The target is a bacterial type-4 uracil-DNA glycosylase.

Target sequence: MIDLSNKVSTCHKCPLAKMRRHVVFGEGDVNSDILLIGEAPGFHEDQRGKPFVGEAGQLLDKILAAINLNRKNLYITNVLKCRPPKNRDPEPYERAACFPILQKQIEIIKPKYILVLGRIAAHVLLNTSRPLSNLRNRVYRKYGALMVITYHPAALLRNANLKRDTWEDVQVFQKCFSGTYNGDVIDLDNL

Starting binder sequence: MTEYERQIIKVEGLIHYIDWRYGDPRDRSGEDEREYRREKREAIRELRRAIREFRRWLRENPNQ

In silico complex, binder last:
């Protein structure tokens, strides 16, 4: 992990390298069973070189506390490691250029449980263009892990109506990592 | 995980949810005031039910 982080700190594989202040590689426990995957760094993340440290990150910490998780005991990263200008959605070529880094992180961490935060992350990981409303409220198997998809905390700051659905999704995720989930699993590893 | 721990986690989870859903007055944008108050009351009732269930369990399991 340290060697990958060092190589990525000077990455120039897409135009965002010219616009970022810091690479936001990821943070947390490399040996954790739990991996959180967001979309891209925002303003505060870019300034500090750390994922989820702005208002969306503060809300994420409260959401994690509600399911008995602490960010210190899991790993957090994004699909993109560099901030898009003005927090725009990542372009397809930016996603494609940065995705191999995330794949390597998943291979190193070997998580048992993945929580996916937001539409862009879901589209990249599931290779789909379906609306997030069709992708949430389900449990998937991918990369040898149980995967749950929910809204990005930044979306909850804009629309508090999404918080109830997010609460439902993270409770399903809690059942997964607690070993009490007994519903259907959409197996994407064995298609 | 023990049943005692499971009951505590359920109660604490609802306390945290109520805080991050209803703890900031600014989180009312785009919502009907009547629906917001109804949903909040329902969440608080769910917490009260979880507390009562835990108290009852403690009485029935005094060696825990």
């Amino acid at each position: 992990m340290i060697d990958l982080s060092n190589k990525v700190s000077t990455c120039h594989k897409c135009p965002l390298a010219k616009m970022r202040r810091h690479v936001v590689f990821g943070e947390g426990d490399v040996n954790s069973d739990i991996l959180l995957i967001g979309e891209a760094p925002g303003f505060h993340e870019d300034q500090r070189g750390k994922p989820f440290v702005g208002e969306a990150g503060q809300l994420l910490d409260k959401i994690l506390a509600a399911i008995n998780l602490n960010r210190k005991n899991l790993y957090i990263t994004n699909v993109l490691k560099c901030r898009p200008p003005k927090n725009r959605d990542p372009e397809p070529y930016e996603r494609a250029a940065c995705f191999p880094i995330l794949q390597k992180q998943i291979e190193i961490i070997k998580p048992k449980y993945i929580l996916v935060l937001g539409r862009i992350a879901a589209h990249v990981l599931l290779n789909t263009s379906r609306p997030l409303s069709n992708l949430r409220n389900r449990v998937y198997r991918k990369y040898g892990a149980l995967m749950v998809i929910t809204y990005h905390p930044a979306a909850l700051l804009r629309n508090a109506n999404l918080k109830r659905d997010t609460w439902e999704d993270v409770q399903v995720f809690q059942k997964c990592f607690s070993g009490t989930y007994n519903g259907d699993v959409i197996d994407l590893d064995n298609l | 995980m023990t049943e005692y721990e499971r009951q505590i986690i359920k109660v604490e989870g609802l306390i945290h949810y109520i805080d991050w859903r209803y703890g900031d007055p600014r989180d009312r944008s785009g919502e009907d005031e009547r629906e917001y108050r109804r949903e909040k009351r329902e969440a608080i009732r769910e917490l009260r039910r979880a507390i009562r269930e835990f108290r009852r369990w403690l009485r029935e399991n005094p060696n825990q």

Nothing here is measured; every structure and outcome is a computed prediction.

## Candidate 1: E39->Y

In the starting binder, the first parent sequence, E39 of helix 2 lies against target R164 and forms a salt bridge with it. Would E39->Y likely compromise the binder's hold on the target?

Result: Yes, a weaker hold is predicted. No reliable pose emerges, possibly because tyrosine cannot supply the charge that complements arginine.

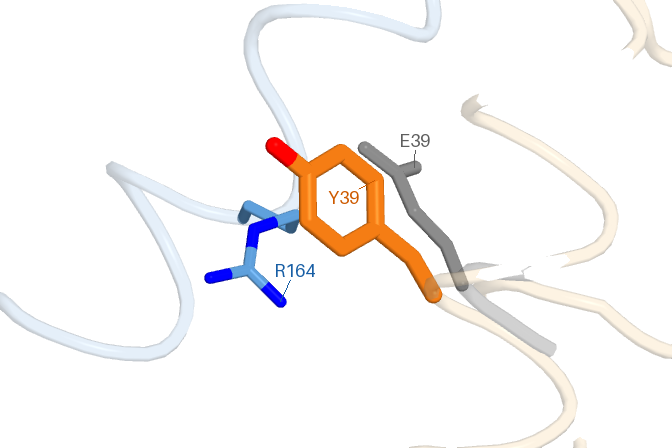
E39->Y beside target R164, with the old side chain gray, the new one orange and the target blue. Dashes in these pictures mark polar contacts in a single prediction; the text goes by what most predictions agree on, which may be fewer bonds.

## Candidate 2: R21->I

Binder R21, in helix 1, rests against target K163. Is predicted binding preserved, improved, or reduced following R21->I?

Result: Greatly reduced, and the binder cannot be placed with confidence. Short, branched isoleucine may lack the reach and polar tip that suit this site.

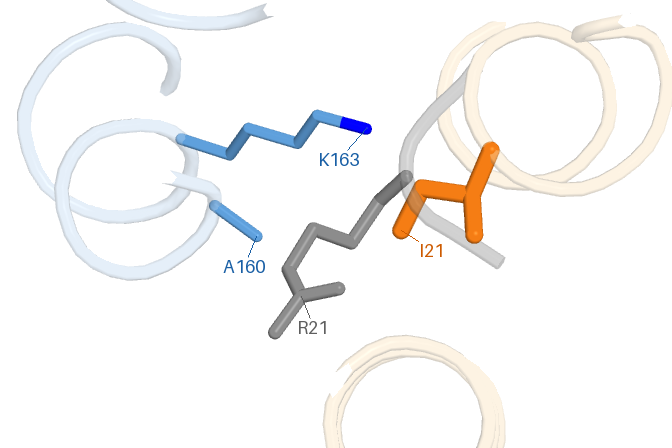
R21->I with target A160 and K163.

## Candidate 3: D27->N

D27, in the binder's loop, forms a salt bridge with target K163. How would D27->N change the interaction?

Result: It is predicted to weaken it sharply, leaving the pose uncertain. Asparagine is about the same size but neutral, which suggests that the charge matters.

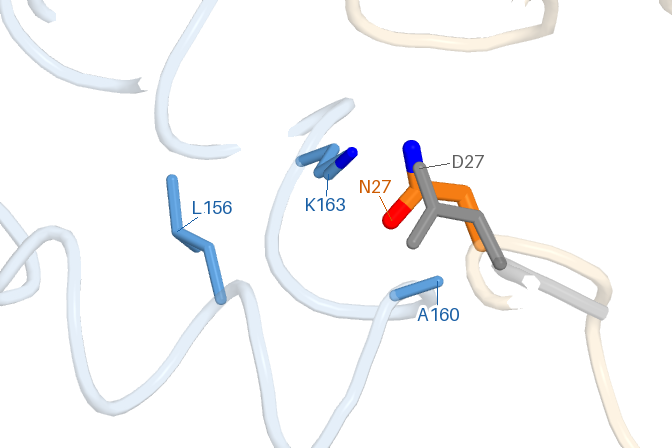
D27->N with target L156, A160 and K163.

## Candidate 4: H16->I and Y22->L

In binder helix 1, H16 covers target A65 and A66, while Y22 has no lasting contact. Would H16->I with Y22->L likely compromise the hold?

Result: Yes, severely, in the prediction. Without a trustworthy pose or a separate test of either substitution, the cause stays open.

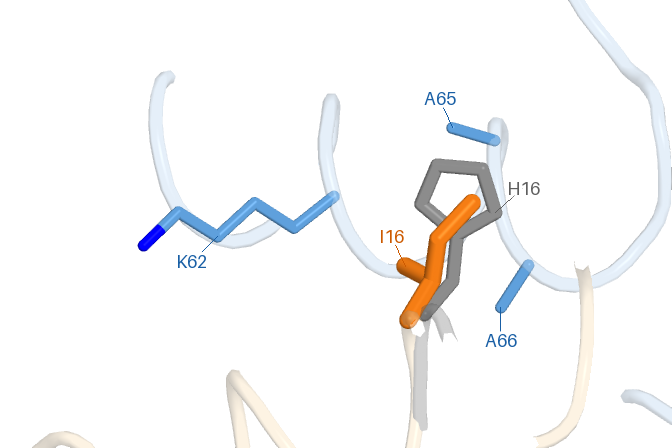
H16->I with target K62, A65 and A66.

## Candidate 5: D27->Q and S29->G

In the binder's loop, D27 pairs with target K163, and S29 has no regular partner. Is predicted binding preserved, improved, or reduced following D27->Q with S29->G?

Result: Reduced. Q27 hydrogen-bonds to K163, while binder G29 grazes target A160 and binder E31 settles against it. A neutral amide probably replaces the salt bridge poorly, though glycine may also loosen the loop.

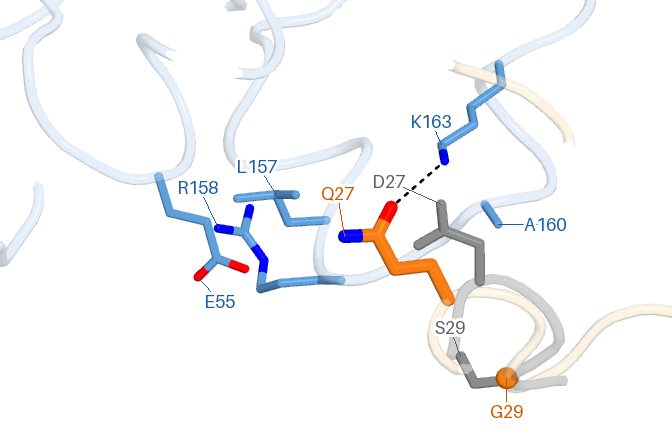
D27->Q and S29->G with target E55, L157, R158, A160 and K163.

## Candidate 6: G13->L and R21->E

In binder helix 1, G13 brushes target A66 and W167, and R21 leans on target K163. How would G13->L with R21->E change the interaction?

Result: It is expected to weaken it greatly, and no dependable pose is found. Leucine may crowd a close approach, or losing arginine may hurt again; the two effects cannot be separated.

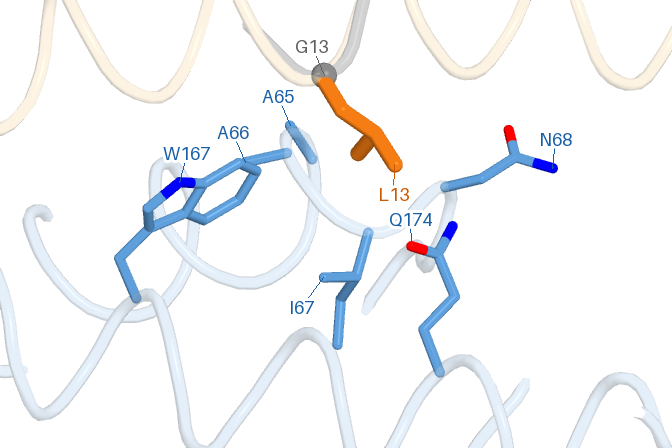
G13->L, overlaid on the parent's pose, with target A66, W167 and their neighbours.

## Candidate 7: E35->R

E35, in binder helix 2, makes no consistent contact with the target. Would E35->R likely compromise the hold?

Result: Unlikely; the hold is predicted to tighten greatly. R35 just reaches target N161, and binder E42 gains a salt bridge with target R164. Replacing an acid with a base may help neighbouring charged side chains find better positions. E35->R joins the parent sequence.

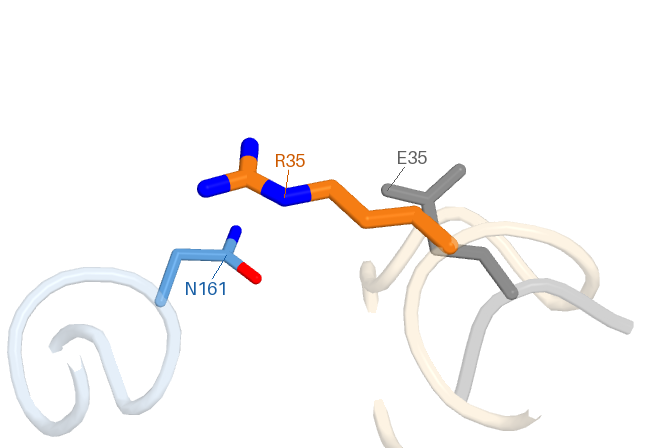
E35->R with target N161.

## Candidate 8: A50->L

Binder A50 sits in helix 2, outside the interface. Is predicted binding preserved, improved, or reduced following A50->L?

Result: Reduced. L50 also stays off the target. Binder R21 gains a backbone hydrogen bond with target K163, but binder I9 loses target N68, and binder D27 loses target A160 and K163. The extra bulk may shift the binder's helices and so disturb distant contacts.

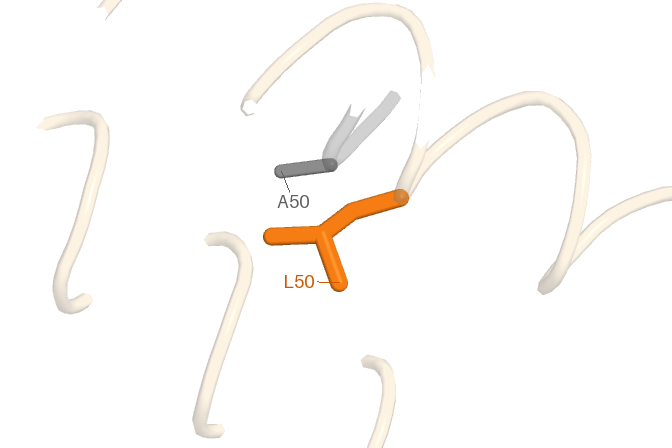
A50->L, with the parent overlaid on the new pose and no target residue close enough to draw.

## Candidate 9: Y17->V

Y17, in binder helix 1, lies against target W167. How would Y17->V change the interaction?

Result: It would weaken it greatly, by prediction. V17 touches target A66 and W167, and helix 1 gains contacts with target K62 and N68. However, binder E31 leaves target N161, and binder E42 loses target R164. The smaller side chain may let the binder tip away from that patch.

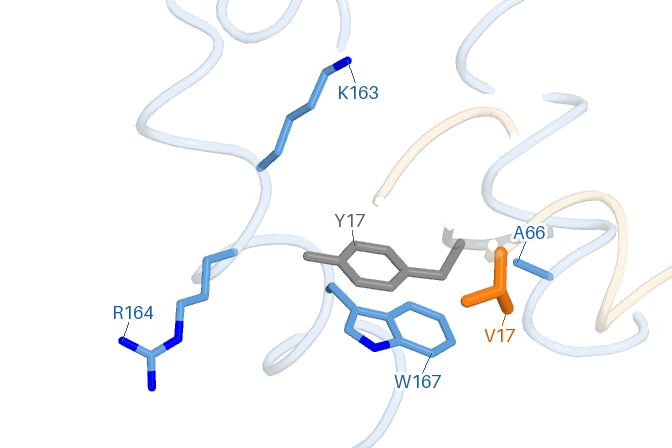
Y17->V with target A66, K163, R164 and W167.

## Candidate 10: R21->K and D27->N

Binder R21 touches target K163, while binder D27 pairs with that lysine and rests on target A160. Would R21->K with D27->N likely compromise the hold?

Result: Yes, a far weaker hold is predicted, with no reliable pose. D27->N is damaging alone in candidate 3, so whether lysine can stand in for R21 remains unknown.

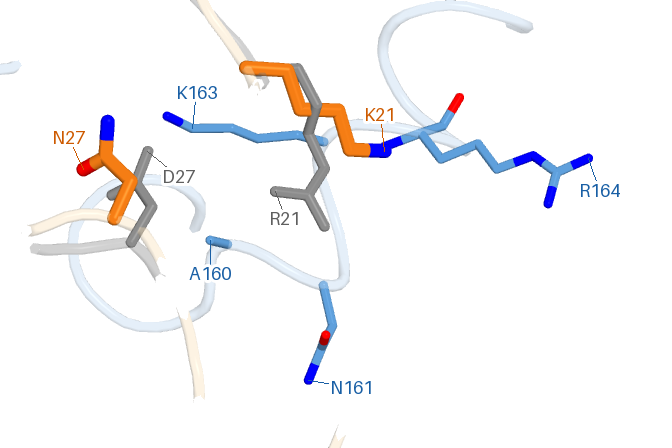
R21->K and D27->N, overlaid on the parent's pose, with target A160, N161, K163 and R164.

## Candidate 11: Y17->F and E39->S

Binder Y17 contacts target W167, and binder E39 pairs with target R164. Is predicted binding preserved, improved, or reduced following Y17->F with E39->S?

Result: Greatly reduced. F17 meets both target residues, and binder L14 and R21 gain contacts with target W167 and A160, respectively. But S39 makes no lasting contact, and binder E42 also loses R164. Losing both salt bridges may be responsible, as may the missing tyrosine hydroxyl.

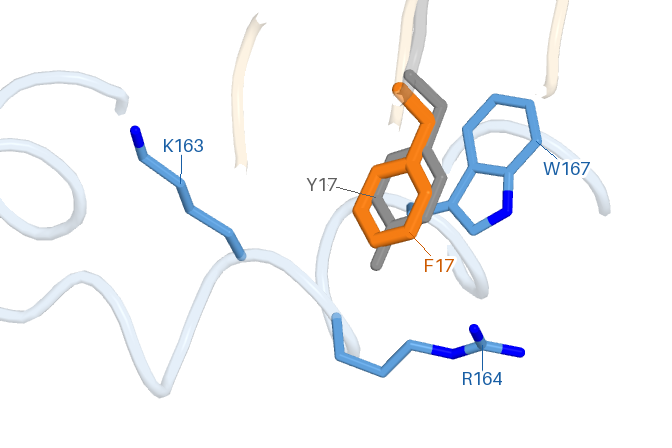
Y17->F with target K163, R164 and W167.

## Candidate 12: Y17->R

Binder Y17 offers an aromatic side chain to target W167. How would Y17->R change the interaction?

Result: It is predicted to weaken it markedly. R17 still meets W167, and binder H16 and D19 engage target K62, but contacts with target A66, N161 and R164 are lost. Binder R21 also comes near the like-charged R164. As with valine, touching W167 seems insufficient; tyrosine's shape may set how the binder sits.

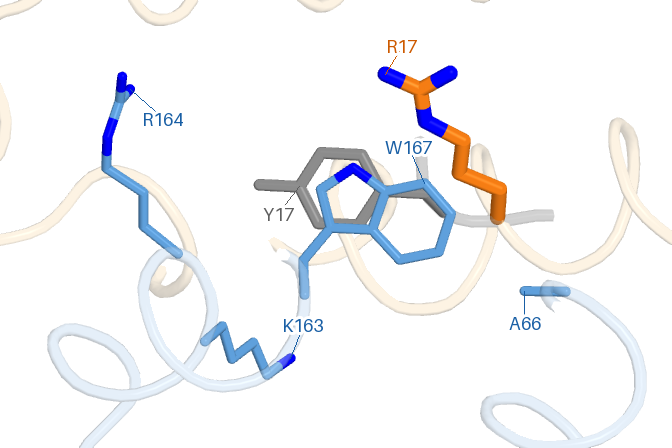
Y17->R with target A66, K163, R164 and W167.

## Candidate 13: Y22->F

Y22, in binder helix 1, has no regular partner on the target. Would Y22->F likely compromise the hold?

Result: Unlikely; the modelled hold tightens. F22, which lacks the hydroxyl, has no partner either, so the contacts do not explain the gain. Y22->F joins E35->R in the parent sequence.

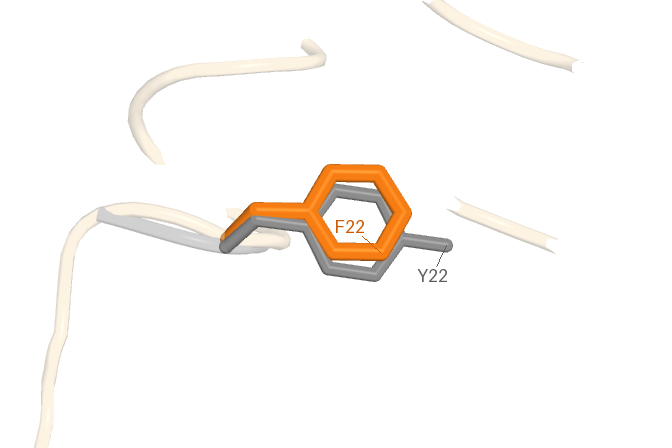
Y22->F, with no target residue close enough to draw.

## Candidate 14: R38->W and E39->W

In binder helix 2, R38 sits near the like charge of target R164, while E39 forms a salt bridge with it. Is predicted binding preserved, improved, or reduced following R38->W with E39->W?

Result: Greatly reduced. W38 stays off the target, W39 lies against R164, and binder G30 gains a backbone hydrogen bond with target N161. The salt bridges from binder positions 39 and 42 both disappear, which may outweigh any relief from repulsion.

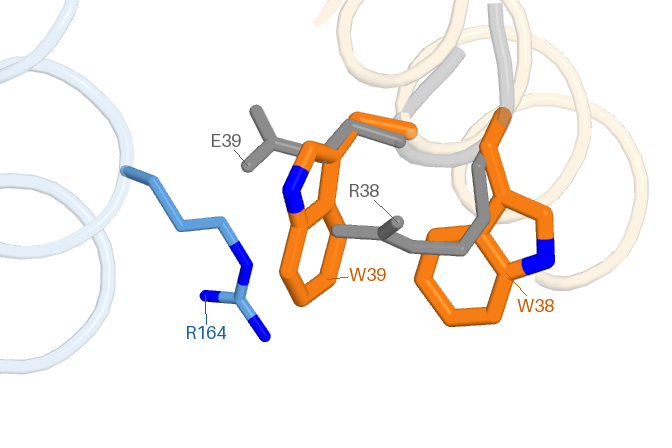
R38->W and E39->W with target R164.

## Candidate 15: S29->E

S29, in the binder's loop, makes no persistent target contact. How would S29->E change the interaction?

Result: It likely wouldn't change it, according to the prediction. E29 also finds no partner, so its charge presumably adds little. The parent sequence keeps serine.

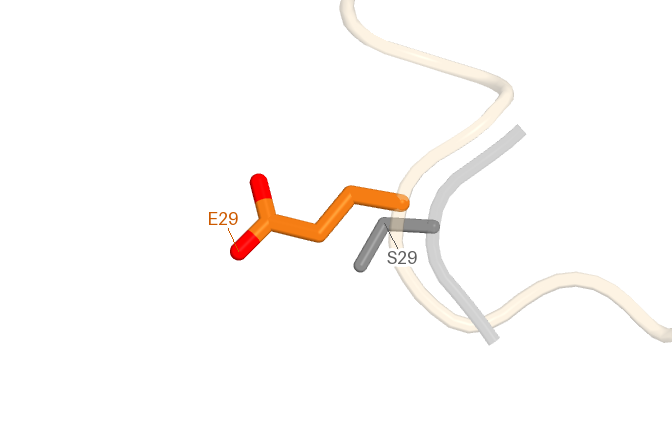
S29->E, with no target residue close enough to draw.

## Candidate 16: E42->R

E42, in binder helix 2, forms a salt bridge with target R164. Would E42->R likely compromise the hold?

Result: Yes, a looser hold is expected. R42 places a positive charge beside R164, probably turning attraction into repulsion.

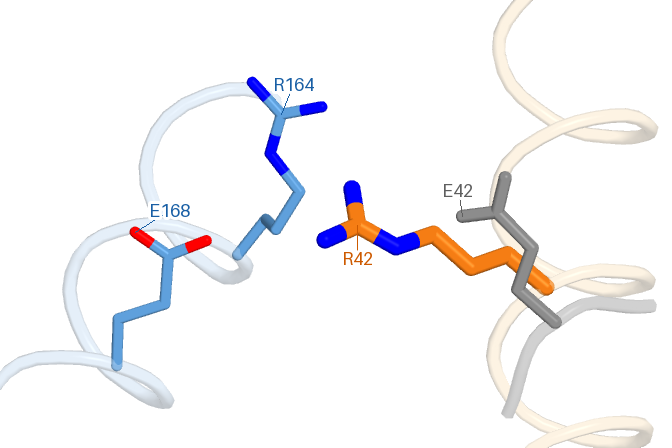
E42->R with target R164 and E168.

## Candidate 17: L14->F

L14, in binder helix 1, only grazes target W167. Is predicted binding preserved, improved, or reduced following L14->F?

Result: Preserved. F14 sits more fully against W167, but binder E39 and E42 lose their salt bridges with target R164. Gain and loss may cancel, and the parent sequence keeps leucine.

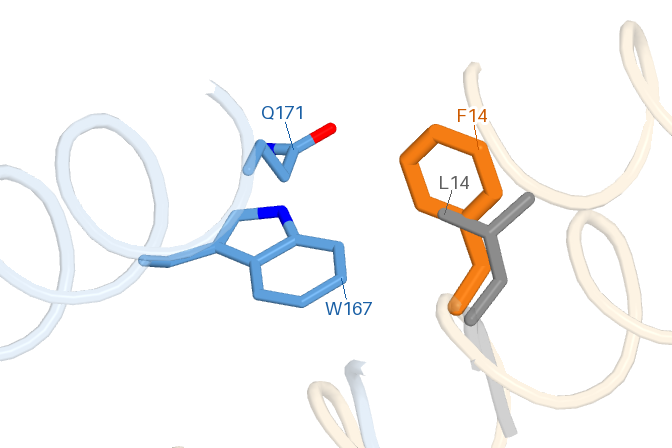
L14->F with target W167 and Q171.

## Candidate 18: R28->P and S29->E

Neither R28 nor S29, in the binder's loop, stays in contact with the target. How would R28->P with S29->E change the interaction?

Result: It is predicted to strengthen it. P28 nestles against target L157 and R158, while E29 remains free. Binder D19 and D24 gain salt bridges with target K62 and K163, respectively. Binder R26 trades its salt bridge with target E55 for packing, and binder W20 loses target T166.

Because S29->E alone changes little, proline probably drives the gain, perhaps by stiffening the loop and offering a nonpolar ring. Both substitutions are kept.

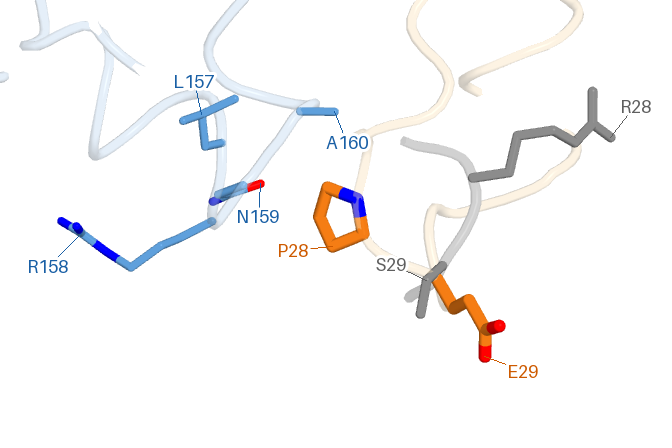
R28->P and S29->E, with the parent overlaid on the new pose, beside target L157, R158, N159 and A160.

## What does this target want from a binder?

The best design carries Y22->F, R28->P, S29->E and E35->R. It is predicted to bind far better than the starting binder, with a confidently modelled interface.

Final sequence: MTEYERQIIKVEGLIHYIDWRFGDPRDPEGEDERRYRREKREAIRELRRAIREFRRWLRENPNQ

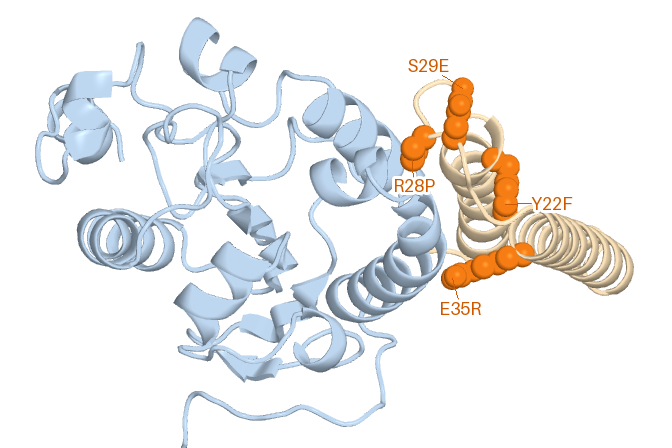
The final complex, with the target pale blue, the binder pale orange and the substituted side chains as orange spheres.

On binder helix 1, the predictions favor ring-bearing side chains against the target's helices. W20, never varied, lies among target L59, K62, I63, K163 and W167. Y17 meets target W167, and H16 covers target A65 and A66. Flanking them, I9 touches target N68, and the long side chain of R21 rests on target K163.

They also favor acids facing the target's basic residues: binder D19 at K62, D24 and D27 at K163, and E39 and E42 at R164. Of the last two, only E42 keeps its salt bridge in the final model. Proline suits binder position 28, beside target L157 and R158, and arginine suits position 35, by target N161. Phenylalanine is preferred at 22, for reasons the contacts do not show.

The predictions argue against neutralizing or reversing the binder's acids at 27, 39 and 42, replacing Y17 with valine or arginine, putting isoleucine at 21, or enlarging A50 to leucine. They favor new contacts that leave the charge pairing with target K163 and R164 in place.